# Nanobody mutations against a phage gp6-like head-tail connector protein

Target, a phage gp6-like head-tail connector protein from Bacillota: MDEKILLDLTKYRLGISTNVRDAYISAIIKATIKELEDEKGLKLESKNDNHVLFIADYCAWRYLSRDKDGAMPRDLQFRMHNLLVHNK

Starting nanobody, numbered sequentially rather than by an antibody scheme: QVQLQESGGGLVQSGGSLRLSCAASRNGTVLLIMGWYRQAPGNQRELVASILITGNTAYVDSVKGRFTISRDIAENTVYLQMNSLNPEDTAVYYCKGLSSRWFRQEDYWGKGTQVTVSS

This is the structural model for those sequences.
């Protein structure tokens, strides 16, 4: 997966136009990719727009919930399940 | 509620060029990813090119260097410039738009436009 593409899209989703948070958001992206590939067994495809959009949304949620207790949104859980069923 | 309308398809000789356009009807819905897919008879629909709202692009290897995807965010329109066309590019070309609101993904498809490349 191309981290720069994911960083740009995640920042867009968050409404962030500066580079001040790039290292933090990039760490979330790397951790998310590792989780999906290593723990969930998802075969990530850089040209799969469903994968790209899901990772950006998931990273945006992780960023927004970084200081809060909260379950992952149901729509996001559903999308993760569908990706895992169709891409293992 | 987004409607996608393709235009620019047609018949062209091998080696020729075509420019496809896809206008999204509007309004309030932000299409984060737009792209072009194609389906030839007897085949599954395949990605041709995609472009993110951030400007990042992706292409299938068979069109790289020959096709260029671009978008006009203000006009909610995506374009596909197709150069050096060959008969293997003959297909129905579909516009696709992806949005995500409140973490819900929404996919939109156009009705398709025929591209026919004669030898």
């Amino acid at each position: 997966m191309d981290e720069k593409i994911l960083l740009d899209l995640t920042k867009y989703r968050l409404g962030i136009s500066t580079n001040v948070r790039d290292a933090y958001i990039s760490a979330i992206i790397k951790a998310t990719i590792k989780e999906l590939e290593d723990e969930k067994g998802l075969k990530l495809e850089s040209k799969n727009d469903n994968h790209v959009l899901f990772i950006a949304d998931y990273c945006a949620w992780r960023y927004l919930s970084r200081d809060k207790d909260g379950a992952m949104p149901r729509d996001l859980q559903f999308r993760m399940h569908n990706l895992l069923v169709h891409n293992k | 509620q987004v409607q996608l309308q393709e235009s620019g398809g047609g018949l062209v000789q091998s080696g020729g060029s075509l420019r496809l356009s896809c206008a999204a009807s509007r309004n309030g819905t932000v299409l984060l990813i737009m792209g072009w897919y194609r389906q030839a008879p007897g085949n599954q629909r395949e990605l041709v090119a995609s472009i993110l709202i951030t400007g990042n692009t992706a292409y299938v290897d068979s069109v790289k260097g020959r096709f260029t995807i671009s978008r006009d965010i203000a006009e909610n329109t995506v374009y596909l410039q197709m150069n050096s066309l060959n008969p293997e590019d003959t297909a129905v070309y579909y516009c696709k738009g992806l949005s995500s609101r409140w973490f819900r993904q929404e996919d939109y498809w156009g009705k398709g436009t025929q591209v026919t490349v004669s030898s």

All structures and outcomes here come from a structural model, so they are plausible but untested predictions.

## The target's first helix and its neighbours

What does V30F+L32F+T54V+L98I do to the starting nanobody? The modelled interaction gets weaker. Phe32 keeps leucine's contacts with the target's Tyr12, Arg13 and Leu53, and Val54 adds one with Tyr12. However, Ile98, branched closer to the backbone than leucine, only grazes the target's Asp49 and Leu53, and the binder's Leu52 loses Leu9. Looser packing may be the cost, and the start remains the working design.

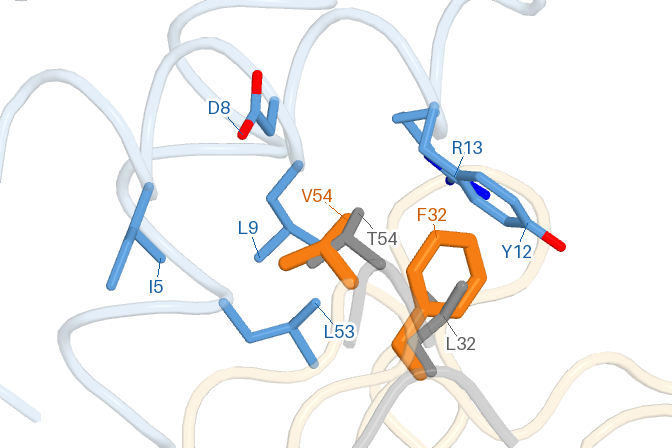
L32F and T54V near the target's Asp8, Leu9, Tyr12 and Arg13, with old side chains gray, new ones orange and target residues blue. The close-ups each come from a single predicted structure, whose polar contacts are dashed; only those that persist from model to model count as bonds in the text.

How does G28A+A58I+S99N compare? It is predicted to stabilize the complex and becomes the working design. Ala58 hardly reached the target's Lys47, whereas Ile58 rests against both Lys47 and Ile5. Positions 28 and 99 gain no contacts, so this added nonpolar surface is the likeliest explanation.

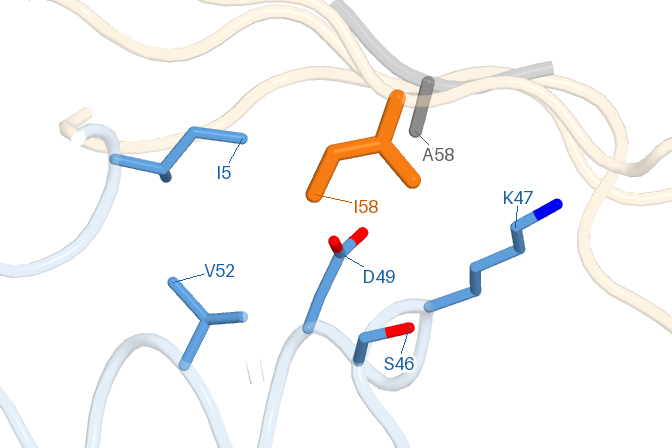
A58I beside the target's Ile5 and Lys47.

## CDR3 and the surrounding loops

What follows from T54D+N99D+S100Q+R104G? The modelled interface deteriorates sharply, with no reliable binding pose. In the working design, Ser100 hydrogen-bonds to the target's Arg13 and Asp57, Arg104 forms a salt bridge with Asp75, and Thr54 touches Asp8 and Leu9. Glycine cannot make that bridge and Asp54 could repel Asp8, though neither explanation can be checked without a pose.

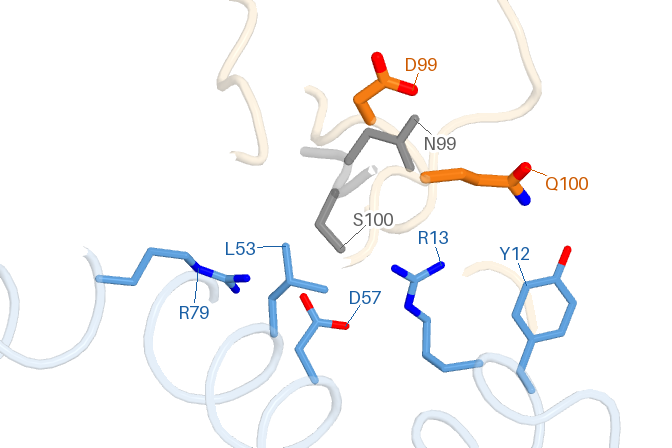
S100Q and N99D overlaid on the working design's pose, near the target's Arg13, Leu53 and Asp57.

Where does L32N+N56S+I58V lead? It is predicted to destabilize the complex and is dropped. Asn32 trades the target's Tyr12 and Arg13 for Leu53, while Ser56 still touches Ile5. The shorter Val58 keeps Lys47 but loses Ile5, which fits the idea that reach matters at this position.

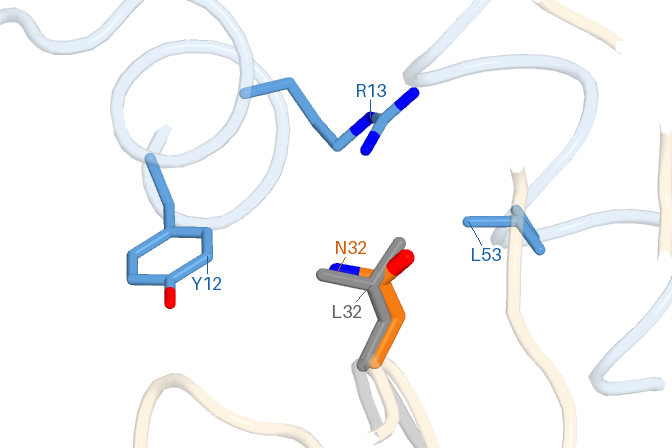
L32N with the target's Tyr12, Arg13 and Leu53.

Does V30I+R101I+D107T make a difference? The modelled interaction is essentially unchanged, so the working design stays. Positions 30 and 101 have no lasting target contact before or after, and Thr107 loses aspartate's faint contact with the target's Asn50. The binder's Lys96 gains a salt bridge to Asp49, without a net benefit.

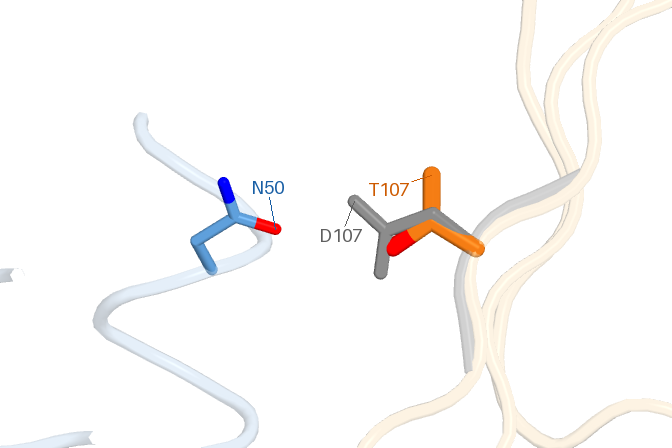
D107T and the target's Asn50.

What about L32Y+T54H+K96Q? The modelled interface deteriorates severely, and the candidate's placement is uncertain. Leu32 lay against the target's Tyr12 and Arg13, and Thr54 against Asp8 and Leu9, so two bulky rings might crowd that helix. Gln96 also removes a positive charge near the target's Asn50.

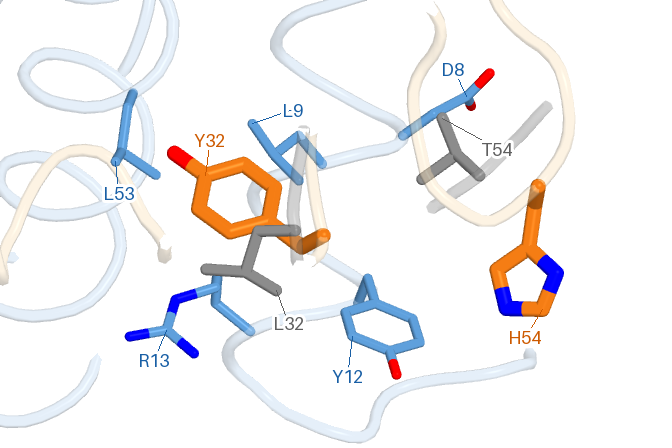
T54H and L32Y overlaid on the working design's pose, by the target's Asp8, Leu9, Tyr12 and Arg13.

How does S50P+I53G+S100R+R104H fare? It is predicted to destabilize the complex greatly, leaving no dependable pose. Proline lacks the hydroxyl with which Ser50 could bond to the target's Asp49, and glycine removes the side chain covering Tyr12. Arg100 may also be too large for serine's site, and the mostly neutral His104 is a poor partner for Asp75.

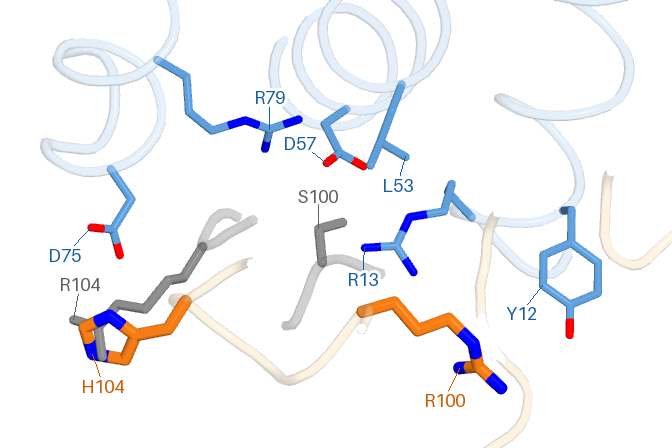
S100R and R104H overlaid on the working design's pose, near the target's Arg13, Asp57 and Asp75.

What is the effect of I53Q+T57Y+S100E+F103H? The modelled interaction gets much weaker, and no pose can be trusted. Phe103 sat among the target's Asp57, Trp61, Pro73 and Leu76, a largely nonpolar patch that probably suits histidine less. Glu100 would bring a negative charge toward Asp57, and Gln53 a polar group to Tyr12.

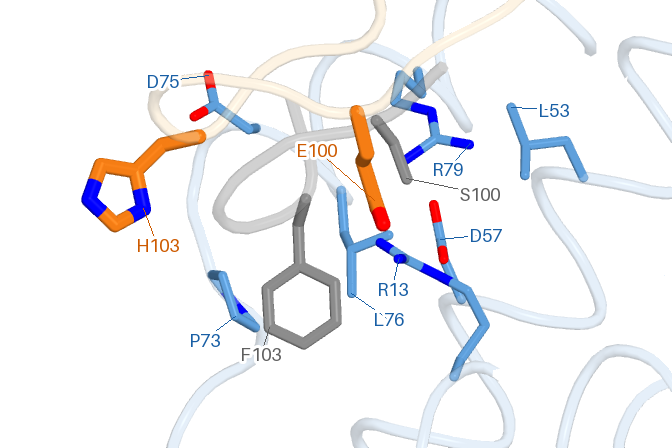
F103H and S100E overlaid on the working design's pose, with the target's Asp57, Pro73 and Leu76.

## Around the target's Arg13, Asp49 and Lys47

What happens with V30R+L32N+R101E+D107T? The modelled interface improves, and all four mutations enter the working design. Asn32 gives up the target's Tyr12 but hydrogen-bonds to Arg13 and touches Leu53, while the other three new residues make no lasting contact. The binder's Lys96 forms a salt bridge with Asp49 and Ser100 bonds to Arg79, although Ser50 and Gln105 each lose a hydrogen bond. L32N appeared earlier in a weaker candidate, and the Lys96 bridge in a neutral one, so the gain probably depends on the combination.

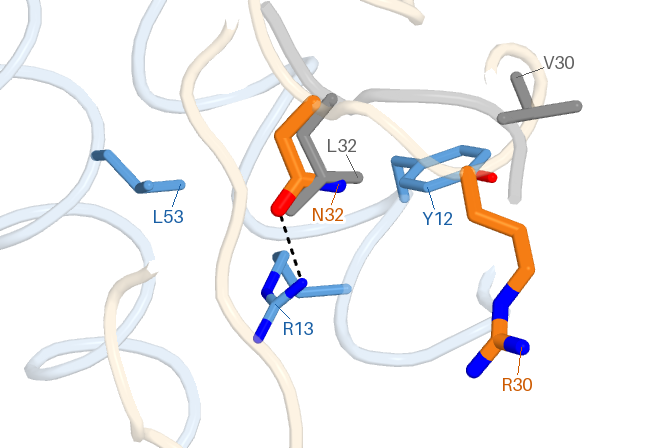
L32N and V30R near the target's Tyr12, Arg13 and Leu53.

What comes of I33T+Y59H+N99V? A large destabilization of the complex is predicted. Ile33 leaned on the target's Asp49, which the smaller Thr33 only brushes. His59 preserves the backbone hydrogen bond to Lys47, but the binder's Tyr37 loses its bond to Asp49, Ile58 loses Ile5, and Phe103 loses its backbone bond to Arg79. The interface seems to loosen well beyond the mutated sites.

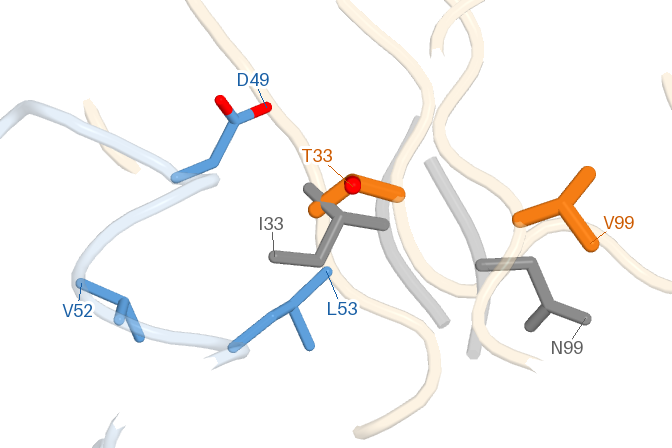
I33T and N99V with the target's Asp49, Val52 and Leu53.

How does the complex respond to I58Q+R104N+Q105Y? The modelled interaction gets far weaker. Gln58 retains the target's Ile5 and Lys47, and Tyr105 reaches beyond Arg79 to bond with Asp57 and the backbone of Leu53 and Phe54. Yet Asn104 leaves Asp75, the binder's Phe103 leaves Trp61, and its Asp61 loses a salt bridge to Lys47. The new contacts apparently cannot make up for the displaced ones.

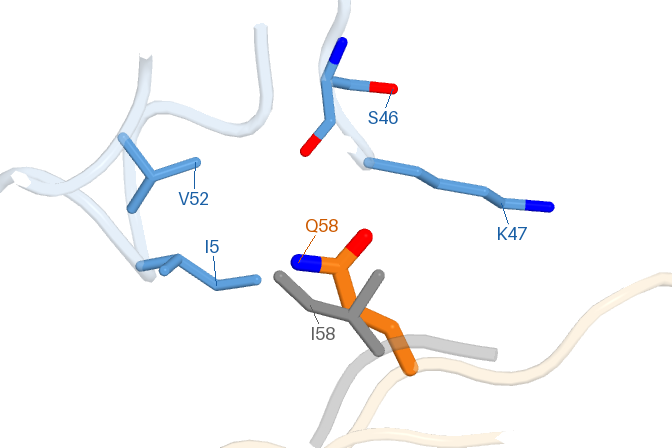
I58Q beside the target's Ile5 and Lys47.

And L52F+I53M+S100Q+R104Y? The modelled interface deteriorates markedly. Phe52 extends from the target's Leu9 to Asp49 and Val52, and Met53 keeps Tyr12. Gln100, however, loses serine's hydrogen bonds to Arg13, Asp57 and Arg79, and Tyr104 does not hold Asp75. Glutamine may be too long to sit where serine did.

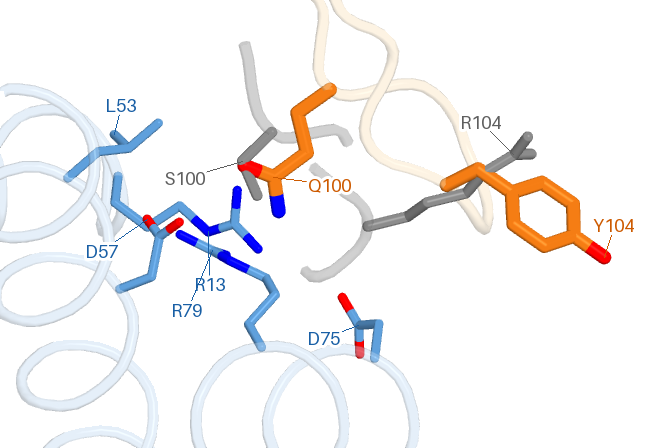
S100Q and R104Y near the target's Arg13, Asp57, Asp75 and Arg79.

What does I33H+T54M+Y59Q change? It is predicted to destabilize the complex substantially. His33 shifts from the target's Asp49 to Leu53, Met54 keeps Tyr12 but loses Asp8 and Leu9, and Gln59 lacks the backbone bond to Lys47. Since glutamine has the same backbone groups as tyrosine, that loss suggests the binder has shifted.

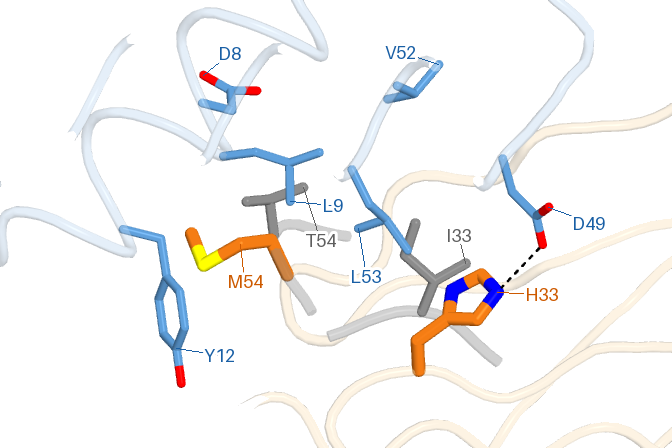
T54M and I33H with the target's Asp8, Leu9, Tyr12, Asp49 and Leu53.

## From the target's Tyr12 to its Asp75

What results from I33R+F103T+R104H? The modelled interaction gets drastically weaker, with no credible pose. Threonine is probably too small to span the target's Trp61, Pro73 and Leu76 as Phe103 did, and His104 replaces the arginine against Asp75. Arg33 could in principle pair with Asp49, but may not fit in isoleucine's place.

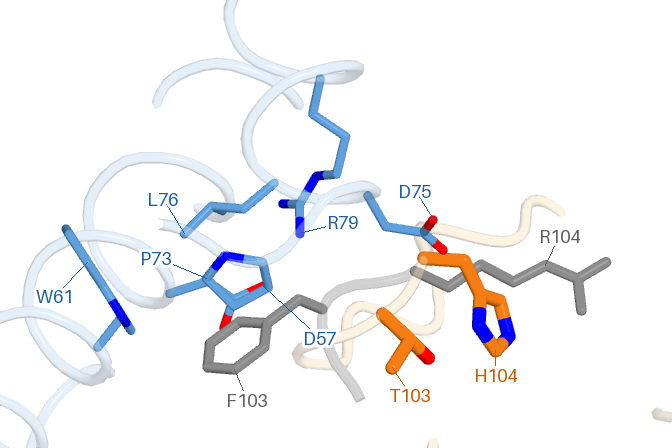
F103T and R104H overlaid on the working design's pose, by the target's Trp61, Pro73, Asp75 and Leu76.

How does N32Y+I53L+K96Y turn out? The modelled interface deteriorates. Tyr32 covers the target's Tyr12, Arg13 and Leu53 but lacks asparagine's hydrogen bond to Arg13, while Leu53 of the binder keeps Tyr12. Tyr96 offers Asp49 a hydrogen bond in place of a salt bridge, and the binder's Tyr37 and Ser100 each lose a bond. The added aromatic surface seems not to repay these polar losses.

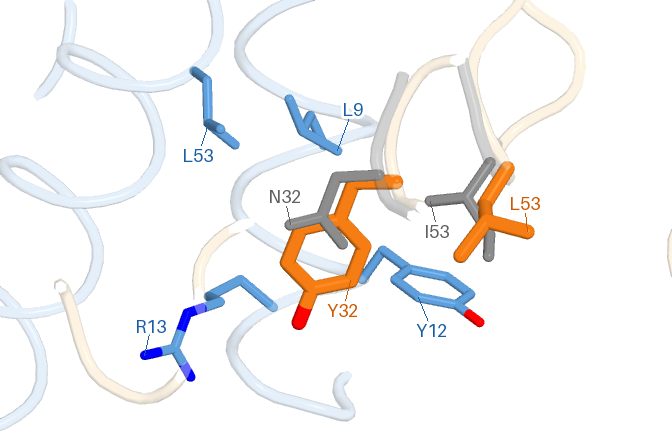
N32Y and I53L near the target's Tyr12, Arg13 and Leu53.

What does L31M+N99S+W102D bring? It is predicted to stabilize the complex and is carried forward. Met31 makes no lasting contact, Ser99 skims the target's Leu53 as asparagine did, and Asp102 lies loosely by Arg13 and Asp75. The binder's Gln105 regains its bond to Arg79, while Ser100 loses its bond to Arg13. Attraction between Asp102 and Arg13 might help, but the contacts do not clearly explain the gain.

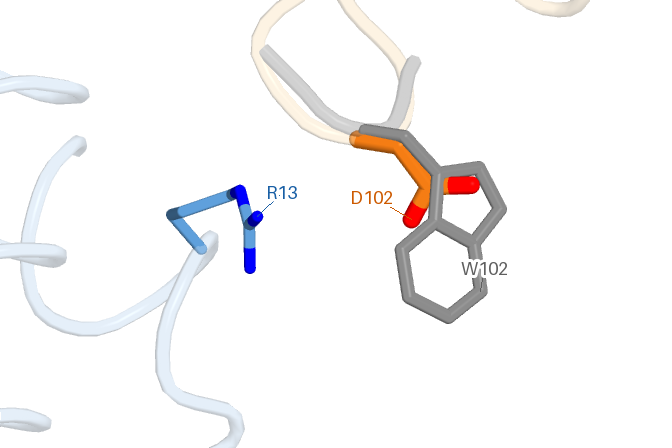
W102D and the target's Arg13.

What is the result of S100V+D102G+R104K? The modelled interaction holds about steady, and the working design is kept. Val100 retains the target's Leu53 but loses the hydrogen bond to Asp57, Gly102 gains a backbone bond to Arg13, and Lys104 meets Asp75 as arginine did. Loss and gain may cancel, and serine's hydroxyl appears dispensable in this setting.

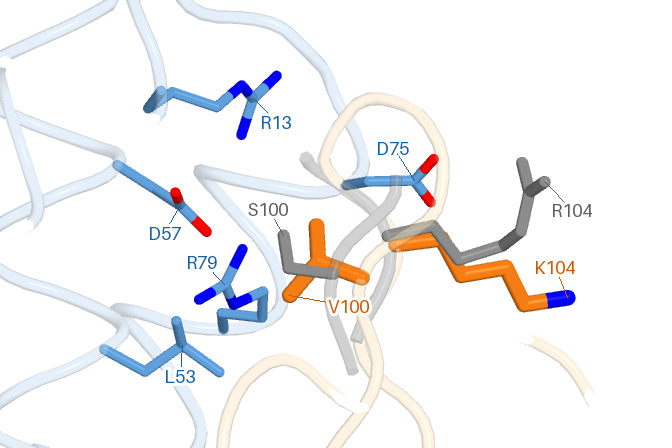
S100V and R104K with the target's Leu53, Asp57 and Asp75.

## What this target asks of a binder

The best design carries G28A+V30R+L31M+L32N+A58I+R101E+W102D+D107T. Its modelled interaction is much stronger than the starting one, and its pose is predicted with confidence.

Final nanobody: QVQLQESGGGLVQSGGSLRLSCAASRNATRMNIMGWYRQAPGNQRELVASILITGNTIYVDSVKGRFTISRDIAENTVYLQMNSLNPEDTAVYYCKGLSSEDFRQETYWGKGTQVTVSS

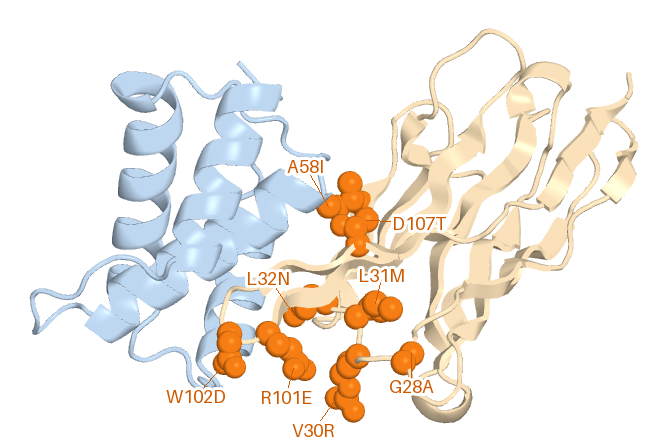
The whole final complex, with the target pale blue, the binder pale orange and side chains that differ from the start as orange spheres.

Because mutations always came in groups, each preference is an inference. Along the target's first helix, the predictions favor Leu52, Ile53 and a compact Thr54 against Leu9 and Tyr12, with a nonpolar Ile58 long enough to bridge Ile5 and Lys47. The binder's Tyr59 backbone and Asp61 also hold Lys47. Around the target's Asp49, they favor Ile33 and Leu98 for packing, Tyr37 for a hydrogen bond and Lys96 for a salt bridge.

In CDR3, they favor Phe103 in the patch formed by the target's Trp61, Pro73 and Leu76, a small serine or valine at 100, a long, positive arginine or lysine at 104 beside Asp75, and Gln105 bonding to Asn50 and Arg79. Binder positions 30, 101 and 102 appear more permissive.

The predictions disfavor aromatic rings at binder position 32, long side chains at 100, smaller polar ones at 103, loss of the positive charge at 96 or 104, and the tested replacements of Ile33. Extra contacts at one site are not expected to help when established ones elsewhere are displaced.